# Antibody side chains at a charged surface of TsaE

The binder covers a patch of loops and adjoining helices on TsaE, a tRNA threonylcarbamoyladenosine biosynthesis protein from Verrucomicrobiales. This surface mixes acidic and basic side chains with exposed backbone and a few nonpolar residues.

Target sequence: MQQLFPIEIHSAEAMKDFGSSLAKQLRSGDILALIGDLGAGKTQLTQGIASALGRTDAVTSPTFALVNEYKDCAPELIHFDWYRMERPEELLAIGWEDYLERDAILVIEWPDRFPEMIPAGSHCIHIEHLESGRRLSYAQA

Starting antibody Fv: VH: QVQLVQSGAEVKKPGSSVKVSCKASGGTFTRNKIHWVRQAPGQGLEWIGRIAPRSGRTNYNQKFKGRATITADKSTSTAYMELSSLRSEDTAVYYCARRGDDHSSYFDYWGQGTLVTVSS VL: QIQLTQSPSSLSASVGDRVTITCSASSSDISIYWYQQKPGKAPKAWIYYFSNLASGVPSRFSGSGSGTDYTLTISSLQPEDFATYYCQQLDEEPSTFGGGTKVEIK

Predicted starting complex, target first:
Amino acid sequence: MQQLFPIEIHSAEAMKDFGSSLAKQLRSGDILALIGDLGAGKTQLTQGIASALGRTDAVTSPTFALVNEYKDCAPELIHFDWYRMERPEELLAIGWEDYLERDAILVIEWPDRFPEMIPAGSHCIHIEHLESGRRLSYAQA
Amino acid sequence: QVQLVQSGAEVKKPGSSVKVSCKASGGTFTRNKIHWVRQAPGQGLEWIGRIAPRSGRTNYNQKFKGRATITADKSTSTAYMELSSLRSEDTAVYYCARRGDDHSSYFDYWGQGTLVTVSS
Amino acid sequence: QIQLTQSPSSLSASVGDRVTITCSASSSDISIYWYQQKPGKAPKAWIYYFSNLASGVPSRFSGSGSGTDYTLTISSLQPEDFATYYCQQLDEEPSTFGGGTKVEIK
């Protein structure tokens, strides 16, 4: 995982390709926390991951739905967006603790909304805007 | 090379309890859920329950109505299944199996099975 | 809970025959796994996500399905394929198995 970073990404297609490379490092029970501003490419990275796990349909951020479950992925991919949540109790109300026990890979957009809710051992990816492209860096929670 | 080794065959009287062990080696014990499945003689496979060894959280088939207890000891990499109030219909081979965390996600390693015979 | 109904419960066929086993689920859009079990042995994973062969499974085996109906097919039956085959779902707990299909060679 860590050996893939830091990396600079200069197109949407390259972001999806990198997502496919990340998927090879991910296993059931892994959590990926994507930290970056609006338009940083979090959903494009997630689409690359999902495609590599077997999904053929589009991936969109679950900003209003709060969670999308991609059961056509192997392992299952569960995609969260914490942006619109105001309090950690809302995350618990959708069954967050049950999701942590799923035989699935979890991807979280906007995890810095509730830093205290990011599980220990999560793969944190920071996506910074550059003048031309993005810089992705890695830290483990 | 992951391996699951179960405790030996047991003969029990109705109303007693049995505790079957499942020792894991060759992997990271806490990454994989351990499932318990039984098979009565000449019959199909029946899921009993599972444990997530990292958290200790369990889930059980309602059929066993609180008679089954699944535990794990992280220090010995061993899962246990205890079945109480034994009846003759509990006579079966009991398997432990781990669920793979790779892209296939099937029960990738199984114990050799433990025959439990319940007779008076 | 999701019920799986296998058919037939048993069959007899000759070496070289094409054999098809079915598994019908009470819910759609689930992942189906297949296991092969020989007498006195633990089951072995055979097919995952309804169509993918587990490691070491011969190419004469295939899986297919959609909605609620799934199949395991052996294109040319071999003596070593004599076994009982089970379908399984892992989408929800309790996990459930089909009743099994025993394949016997004439």

Every structure and binding outcome described here came from computation rather than experiment. The prefixes H: and L: mark the binder's heavy and light chains, and unprefixed residues belong to the target. Numbering is sequential along each chain, not by an antibody scheme. Each design was built on the baseline, the best variant so far, and its edits were carried forward only if it became the new baseline.

## 1. H:p.Arg57Tyr/H:p.Asp101Gln

H:Arg57, in CDR-H2, formed a salt bridge with Asp98 and lay against Glu101. H:Asp101, in CDR-H3, paired with Arg27 and shared a backbone hydrogen bond with Ser28. With tyrosine and glutamine in their places, the prediction was that the binder might well bind less avidly. No reliable pose emerged. Removing charged partners plausibly hurt, but the edits' effects could not be separated.

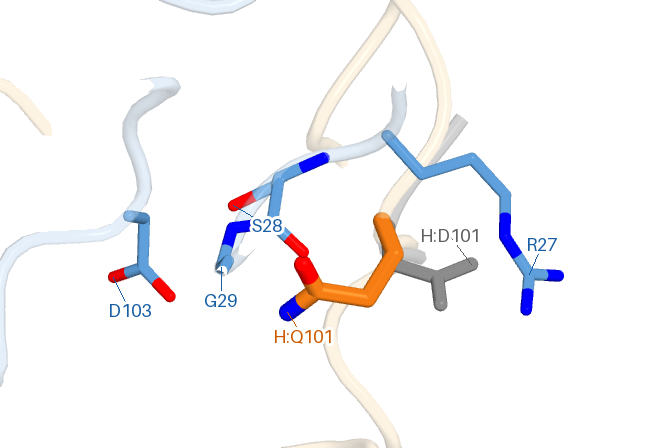
H:p.Asp101Gln overlaid on the baseline pose near Arg27 and Ser28, with the old side chain gray, the new one orange and target residues blue. These views use one predicted model apiece and draw its polar contacts as dashes; the text follows the consensus of the predictions, so the two can differ.

## 2. L:p.Ser31Lys

L:Ser31, in CDR-L1, had no lasting contact with the target. Versus the baseline, the lysine variant was predicted to bind far better, and it became the new baseline. L:Lys31 hydrogen-bonded to the backbone of Lys71. Its long, flexible side chain probably reached a carbonyl that serine could not.

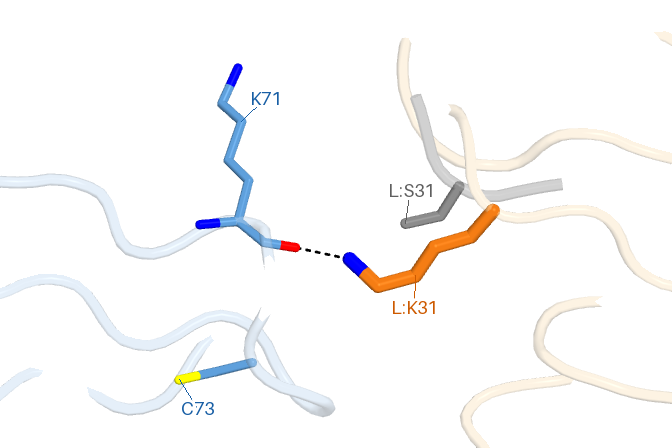
L:p.Ser31Lys beside Lys71 and Cys73.

## 3. H:p.Arg57Tyr

In this baseline, H:Arg57 engaged both the backbone and the carboxylate of Glu97 while resting on Glu101. With tyrosine installed, the design was expected to prove a far inferior binder. The ring kept only the Glu101 contact, and H:His103 lost its hold on Ala23, Leu26 and Pro75. Packing apparently could not replace positive charge beside this acidic helix.

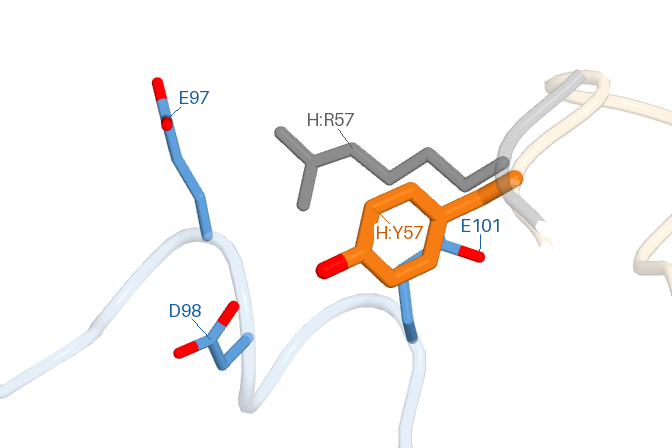
H:p.Arg57Tyr beside Glu97, Asp98 and Glu101.

## 4. H:p.Lys33Ala

H:Lys33, in CDR-H1, donated a hydrogen bond to the Glu101 backbone and formed a salt bridge with Asp103. Carrying alanine, the design was probably a much weaker binder than the baseline, according to the calculation. Its pose was uncertain, but a methyl group can supply neither interaction, which likely explained the drop.

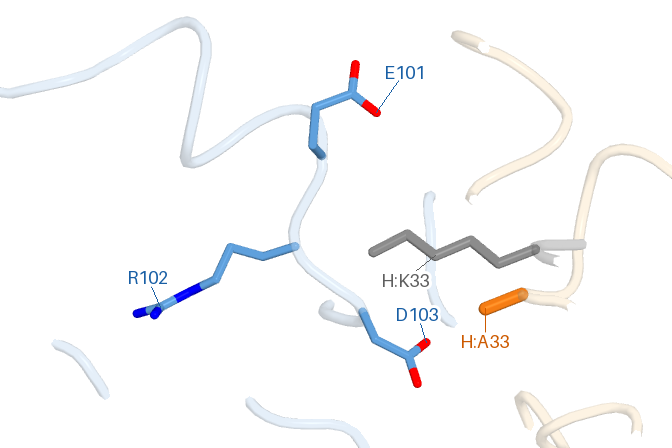
H:p.Lys33Ala near Glu101, Arg102 and Asp103.

## 5. H:p.Ala52Asn

H:Ala52, in CDR-H2, only grazed Glu101. With asparagine, modelling suggested that the binder might well bind more avidly, and this became the baseline. H:Asn52 packed against Glu101 and hydrogen-bonded to it, while H:Arg50 gained a salt bridge to the same glutamate. Fuller engagement of Glu101 seemingly outweighed the loss of H:His103's contacts with Ala23, Leu26 and Pro75.

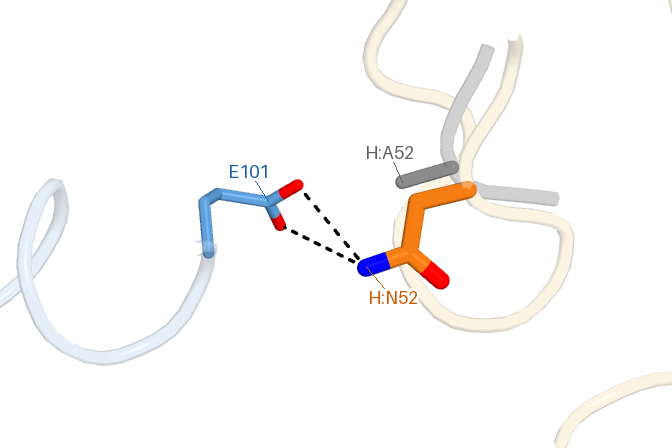
H:p.Ala52Asn next to Glu101.

## 6. L:p.Pro94Leu

L:Pro94, in CDR-L3, made no consistent target contact. Versus the baseline, the leucine variant was computed to bind worse. Leucine made none either, but the H:Arg50 bridge to Glu101 and the L:Lys31 bond to Lys71 disappeared. L:Glu92 gained contacts with Arg102 and Asp103 while approaching the like-charged Glu76. Proline's rigidity may have supported the interface indirectly by shaping the loop.

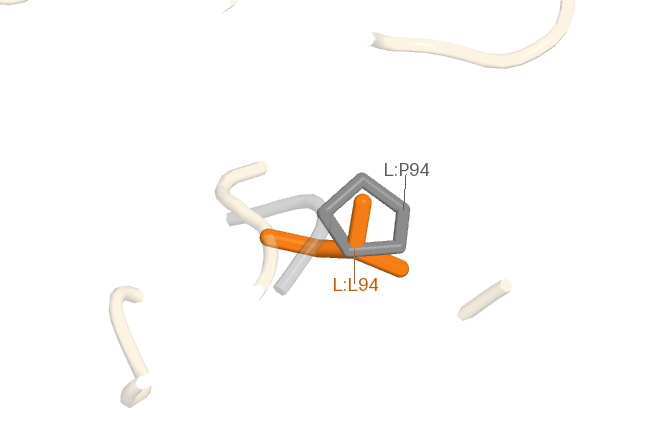
L:p.Pro94Leu, with no target residue close enough to be drawn.

## 7. H:p.Ser105Asn/L:p.Tyr49His

H:Ser105, in CDR-H3, brushed Pro75, while L:Tyr49, in CDR-L2, had no stable contact in this baseline. With asparagine and histidine installed, the design was predicted to prove a superior binder and became the baseline. L:His49 settled against Ala74, and H:Asn105 lightly touched Ser28, Pro75 and Asp103. H:His103 regained its contacts with Ala23, Leu26 and Pro75. Better seating of CDR-H3 may have helped, though neither edit could be credited alone.

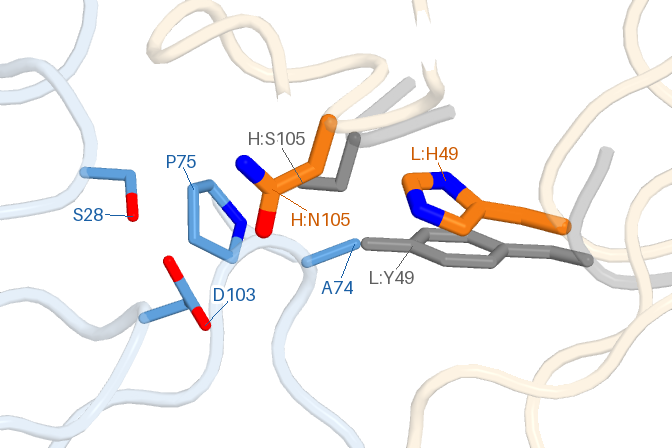
H:p.Ser105Asn/L:p.Tyr49His among Ser28, Ala74, Pro75 and Asp103.

## 8. H:p.Arg99Ser/H:p.His103Asn

Within CDR-H3, H:Arg99 formed a salt bridge with Asp103, and H:His103 bonded to the backbone of Ala23 and Leu26 while leaning on Pro75. Carrying serine and asparagine, the design was modelled as probably a far weaker binder than the baseline. It could not be placed confidently on the target. Serine's lack of charge was a plausible cause, but losing the histidine ring may also have mattered.

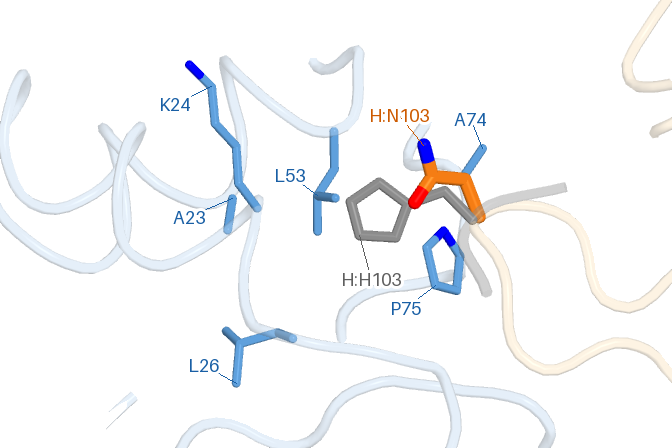
H:p.His103Asn near Ala23, Leu26 and Pro75.

## 9. H:p.Asp101Glu/H:p.Asn105His

H:Asp101 paired with Arg27 and lay against Ser28, while H:Asn105 made only glancing contacts. With glutamate and histidine, the prediction was that the binder might well bind much less avidly. H:Glu101 kept the backbone bond to Ser28 but lost the salt bridge despite retaining the charge. H:His105 hydrogen-bonded to Ser28 and packed against it and Asp103, yet H:His103 let go of Leu26 and Pro75. Together, the larger side chains may have displaced the loop.

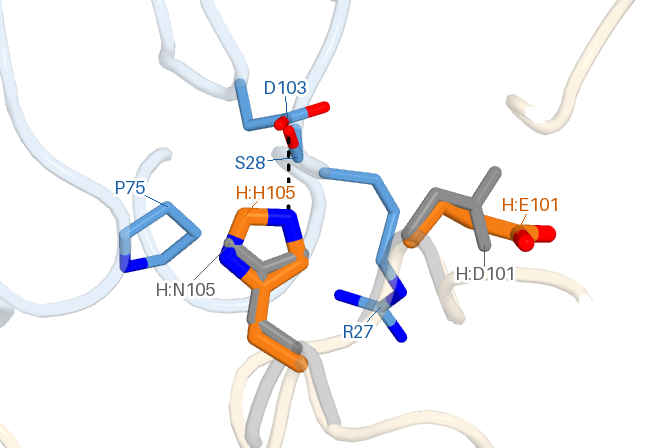
H:p.Asp101Glu/H:p.Asn105His among Arg27, Ser28, Pro75 and Asp103.

## 10. H:p.Arg31Leu

H:Arg31, in CDR-H1, formed a salt bridge with Asp30 and bonded to the Ser28 backbone, although it sat near the positive Arg27. Versus the baseline, the leucine variant was predicted to bind worse. Leucine found no steady partner. Arginine's polar contacts were apparently worth more than relief from charge repulsion.

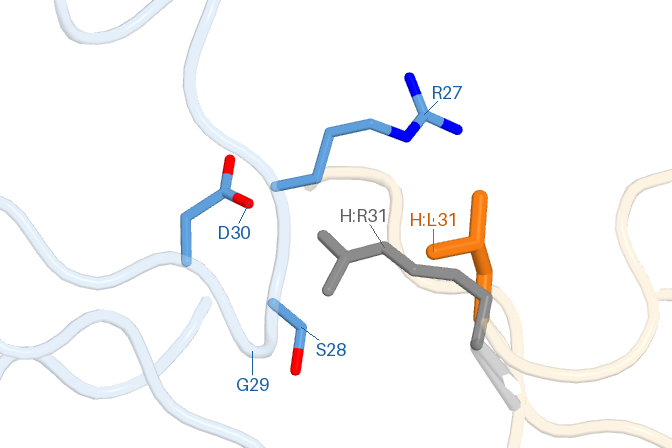
H:p.Arg31Leu beside Arg27, Ser28 and Asp30.

## 11. H:p.Arg99Ile

H:Arg99 lay against Asp103 and paired with its charge. With isoleucine installed, the design was expected to prove a greatly inferior binder. The branched hydrocarbon scarcely reached Asp103. This lone edit suggested that the position needed arginine's length, its charge, or both.

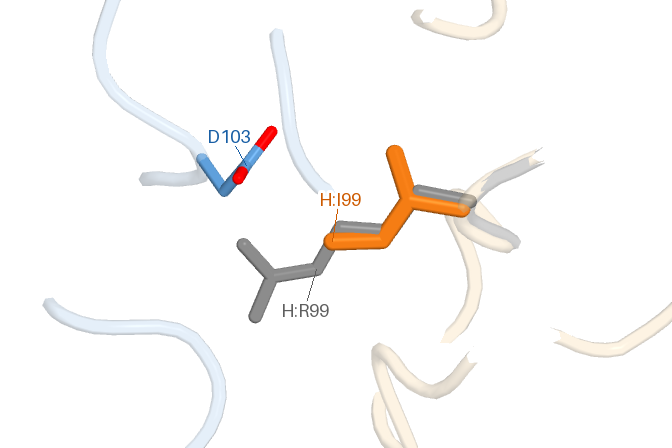
H:p.Arg99Ile next to Asp103.

## 12. H:p.Asn52Ser/H:p.Asp101Gly

H:Asn52 bonded to and packed against Glu101, while H:Asp101 held Arg27 and Ser28. Carrying serine and glycine, the design was probably a much weaker binder than the baseline, by prediction. Serine still hydrogen-bonded to Glu101 and glycine to the Ser28 backbone, but the packing at both sites and the Arg27 salt bridge were gone. H:Arg31 and H:His103 also lost their bonds to target backbone. The smaller residues may have left the loops poorly anchored.

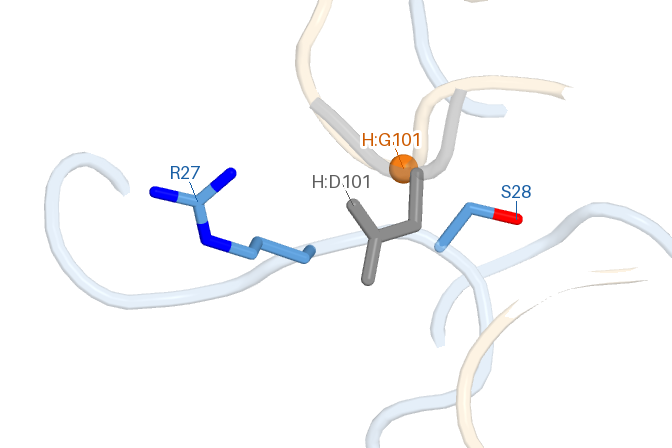
H:p.Asp101Gly beside Arg27 and Ser28.

## 13. H:p.Arg31Tyr/H:p.Arg99Asn

H:Arg31 and H:Arg99 formed salt bridges with Asp30 and Asp103, respectively. With tyrosine and asparagine, modelling indicated that the binder might well bind far less avidly. No dependable pose was available. Losing positive charge opposite these aspartates was the likely cause, consistent with designs 10 and 11.

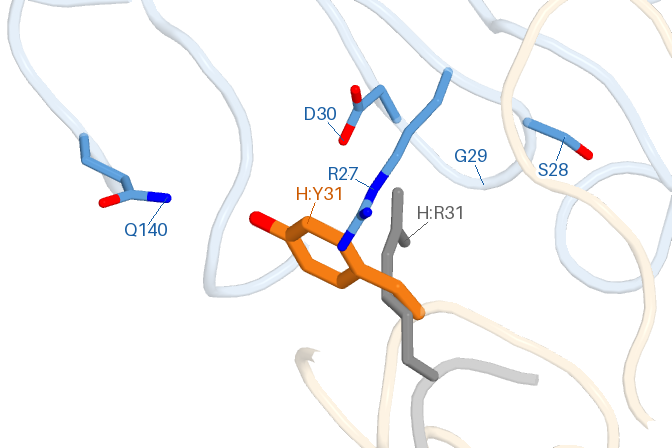
H:p.Arg31Tyr near Arg27, Ser28 and Asp30.

## 14. H:p.His103Trp

H:His103 linked the backbone of Ala23 and Leu26 and rested on Pro75. Versus the baseline, the tryptophan variant was computed to bind worse. The larger ring lay against Ala23, Lys24, Ala52, Leu53 and Pro75, keeping the hydrogen bond to Leu26 but not to Ala23. Broader packing apparently did not compensate for histidine's polar fit.

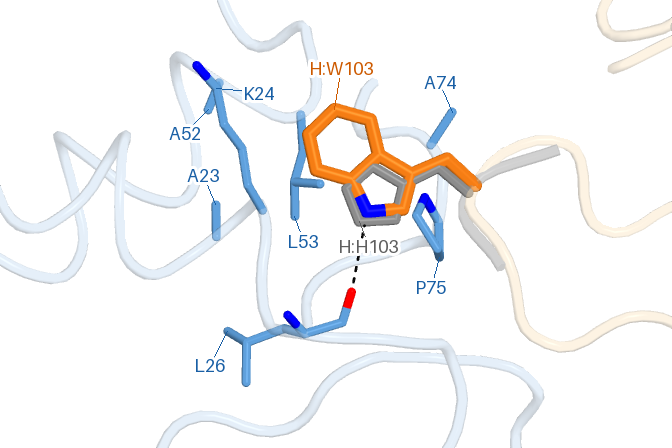
H:p.His103Trp among Ala23, Lys24, Leu26, Ala52, Leu53 and Pro75.

## 15. H:p.Lys33Asn/H:p.Asn105Val

H:Lys33 joined the Glu101 backbone to Asp103, while H:Asn105 skimmed Ser28, Pro75 and Asp103. With asparagine and valine installed, the design was predicted to prove a far inferior binder. H:Asn33 hardly reached lysine's partners, H:Val105 packed against Pro75, and H:Arg57 lost its bond to the Glu97 backbone. Design 4 pointed to the missing lysine as the likelier cause, though valine's effect remained unresolved.

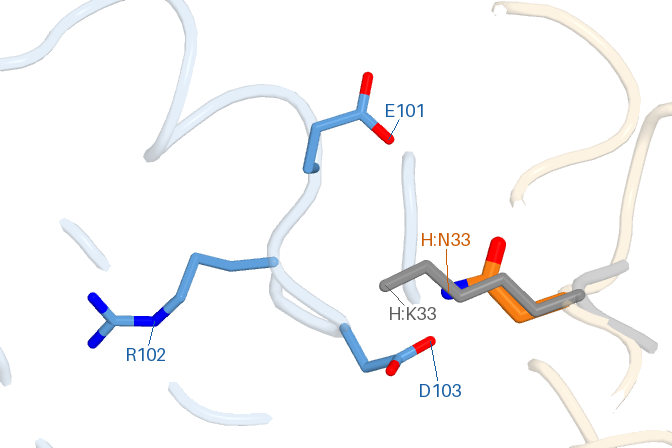
H:p.Lys33Asn near Glu101, Arg102 and Asp103.

## 16. H:p.His103Arg

The baseline's H:His103 contacted Ala23, Leu26 and Pro75. Carrying arginine, the design was modelled as probably a weaker binder than the baseline. H:Arg103 bonded instead to the backbone of Ala52 and lay along Leu53 and Pro75. Like tryptophan, it seemed unable to reproduce histidine's compact hydrogen-bonding geometry.

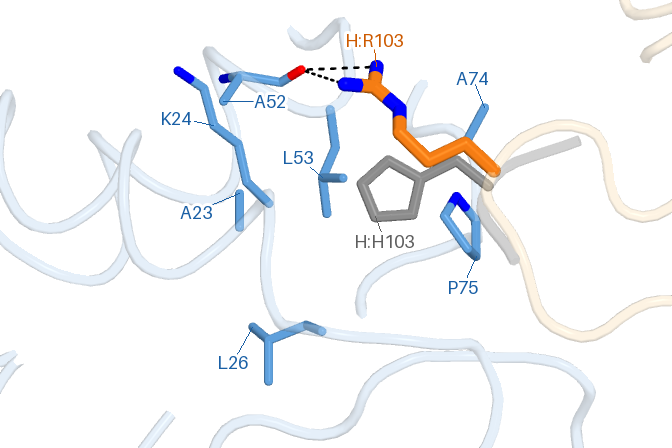
H:p.His103Arg among Ala23, Leu26, Ala52, Leu53 and Pro75.

## What the predictions favored

Design 7 was the best of the series, combining H:p.Ala52Asn/H:p.Ser105Asn/L:p.Ser31Lys/L:p.Tyr49His. It was predicted to bind far better than the start, with a confidently modelled interface.

Final antibody Fv: VH: QVQLVQSGAEVKKPGSSVKVSCKASGGTFTRNKIHWVRQAPGQGLEWIGRINPRSGRTNYNQKFKGRATITADKSTSTAYMELSSLRSEDTAVYYCARRGDDHSNYFDYWGQGTLVTVSS VL: QIQLTQSPSSLSASVGDRVTITCSASSSDIKIYWYQQKPGKAPKAWIYHFSNLASGVPSRFSGSGSGTDYTLTISSLQPEDFATYYCQQLDEEPSTFGGGTKVEIK

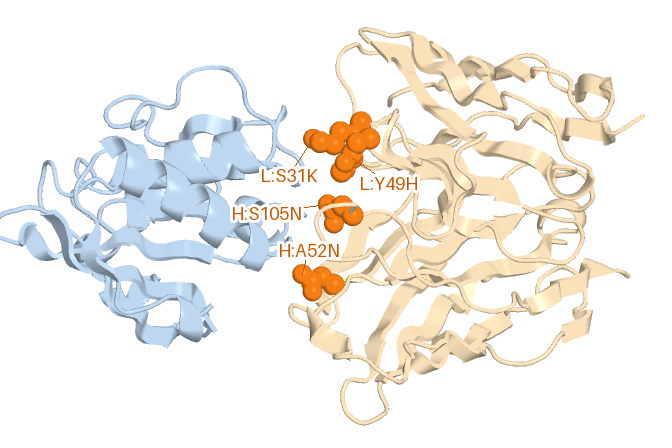
The final complex, with the target pale blue, the binder pale orange and side chains that differ from the start shown as orange spheres.

The predictions favored long, positive side chains facing the target's acids: H:Lys33 and H:Arg99 at Asp103, H:Arg57 at Glu97 and Asp98, and H:Arg31 at Asp30. Glu101 was best served by a polar cluster of H:Arg50, H:Asn52 and H:Ser55, and Arg27 by the short, acidic H:Asp101.

Exposed target backbone called for hydrogen-bond donors of suitable reach: compact H:His103 at Ala23 and Leu26, and long L:Lys31 at Lys71 and Cys73. H:Asn105 and L:His49 were favored as a pair near Ala74 and Pro75.

The predictions argued against neutralizing the salt-bridging residues, enlarging H:His103 for extra packing, or replacing L:Pro94 with leucine, even though that proline had no lasting contact with the target.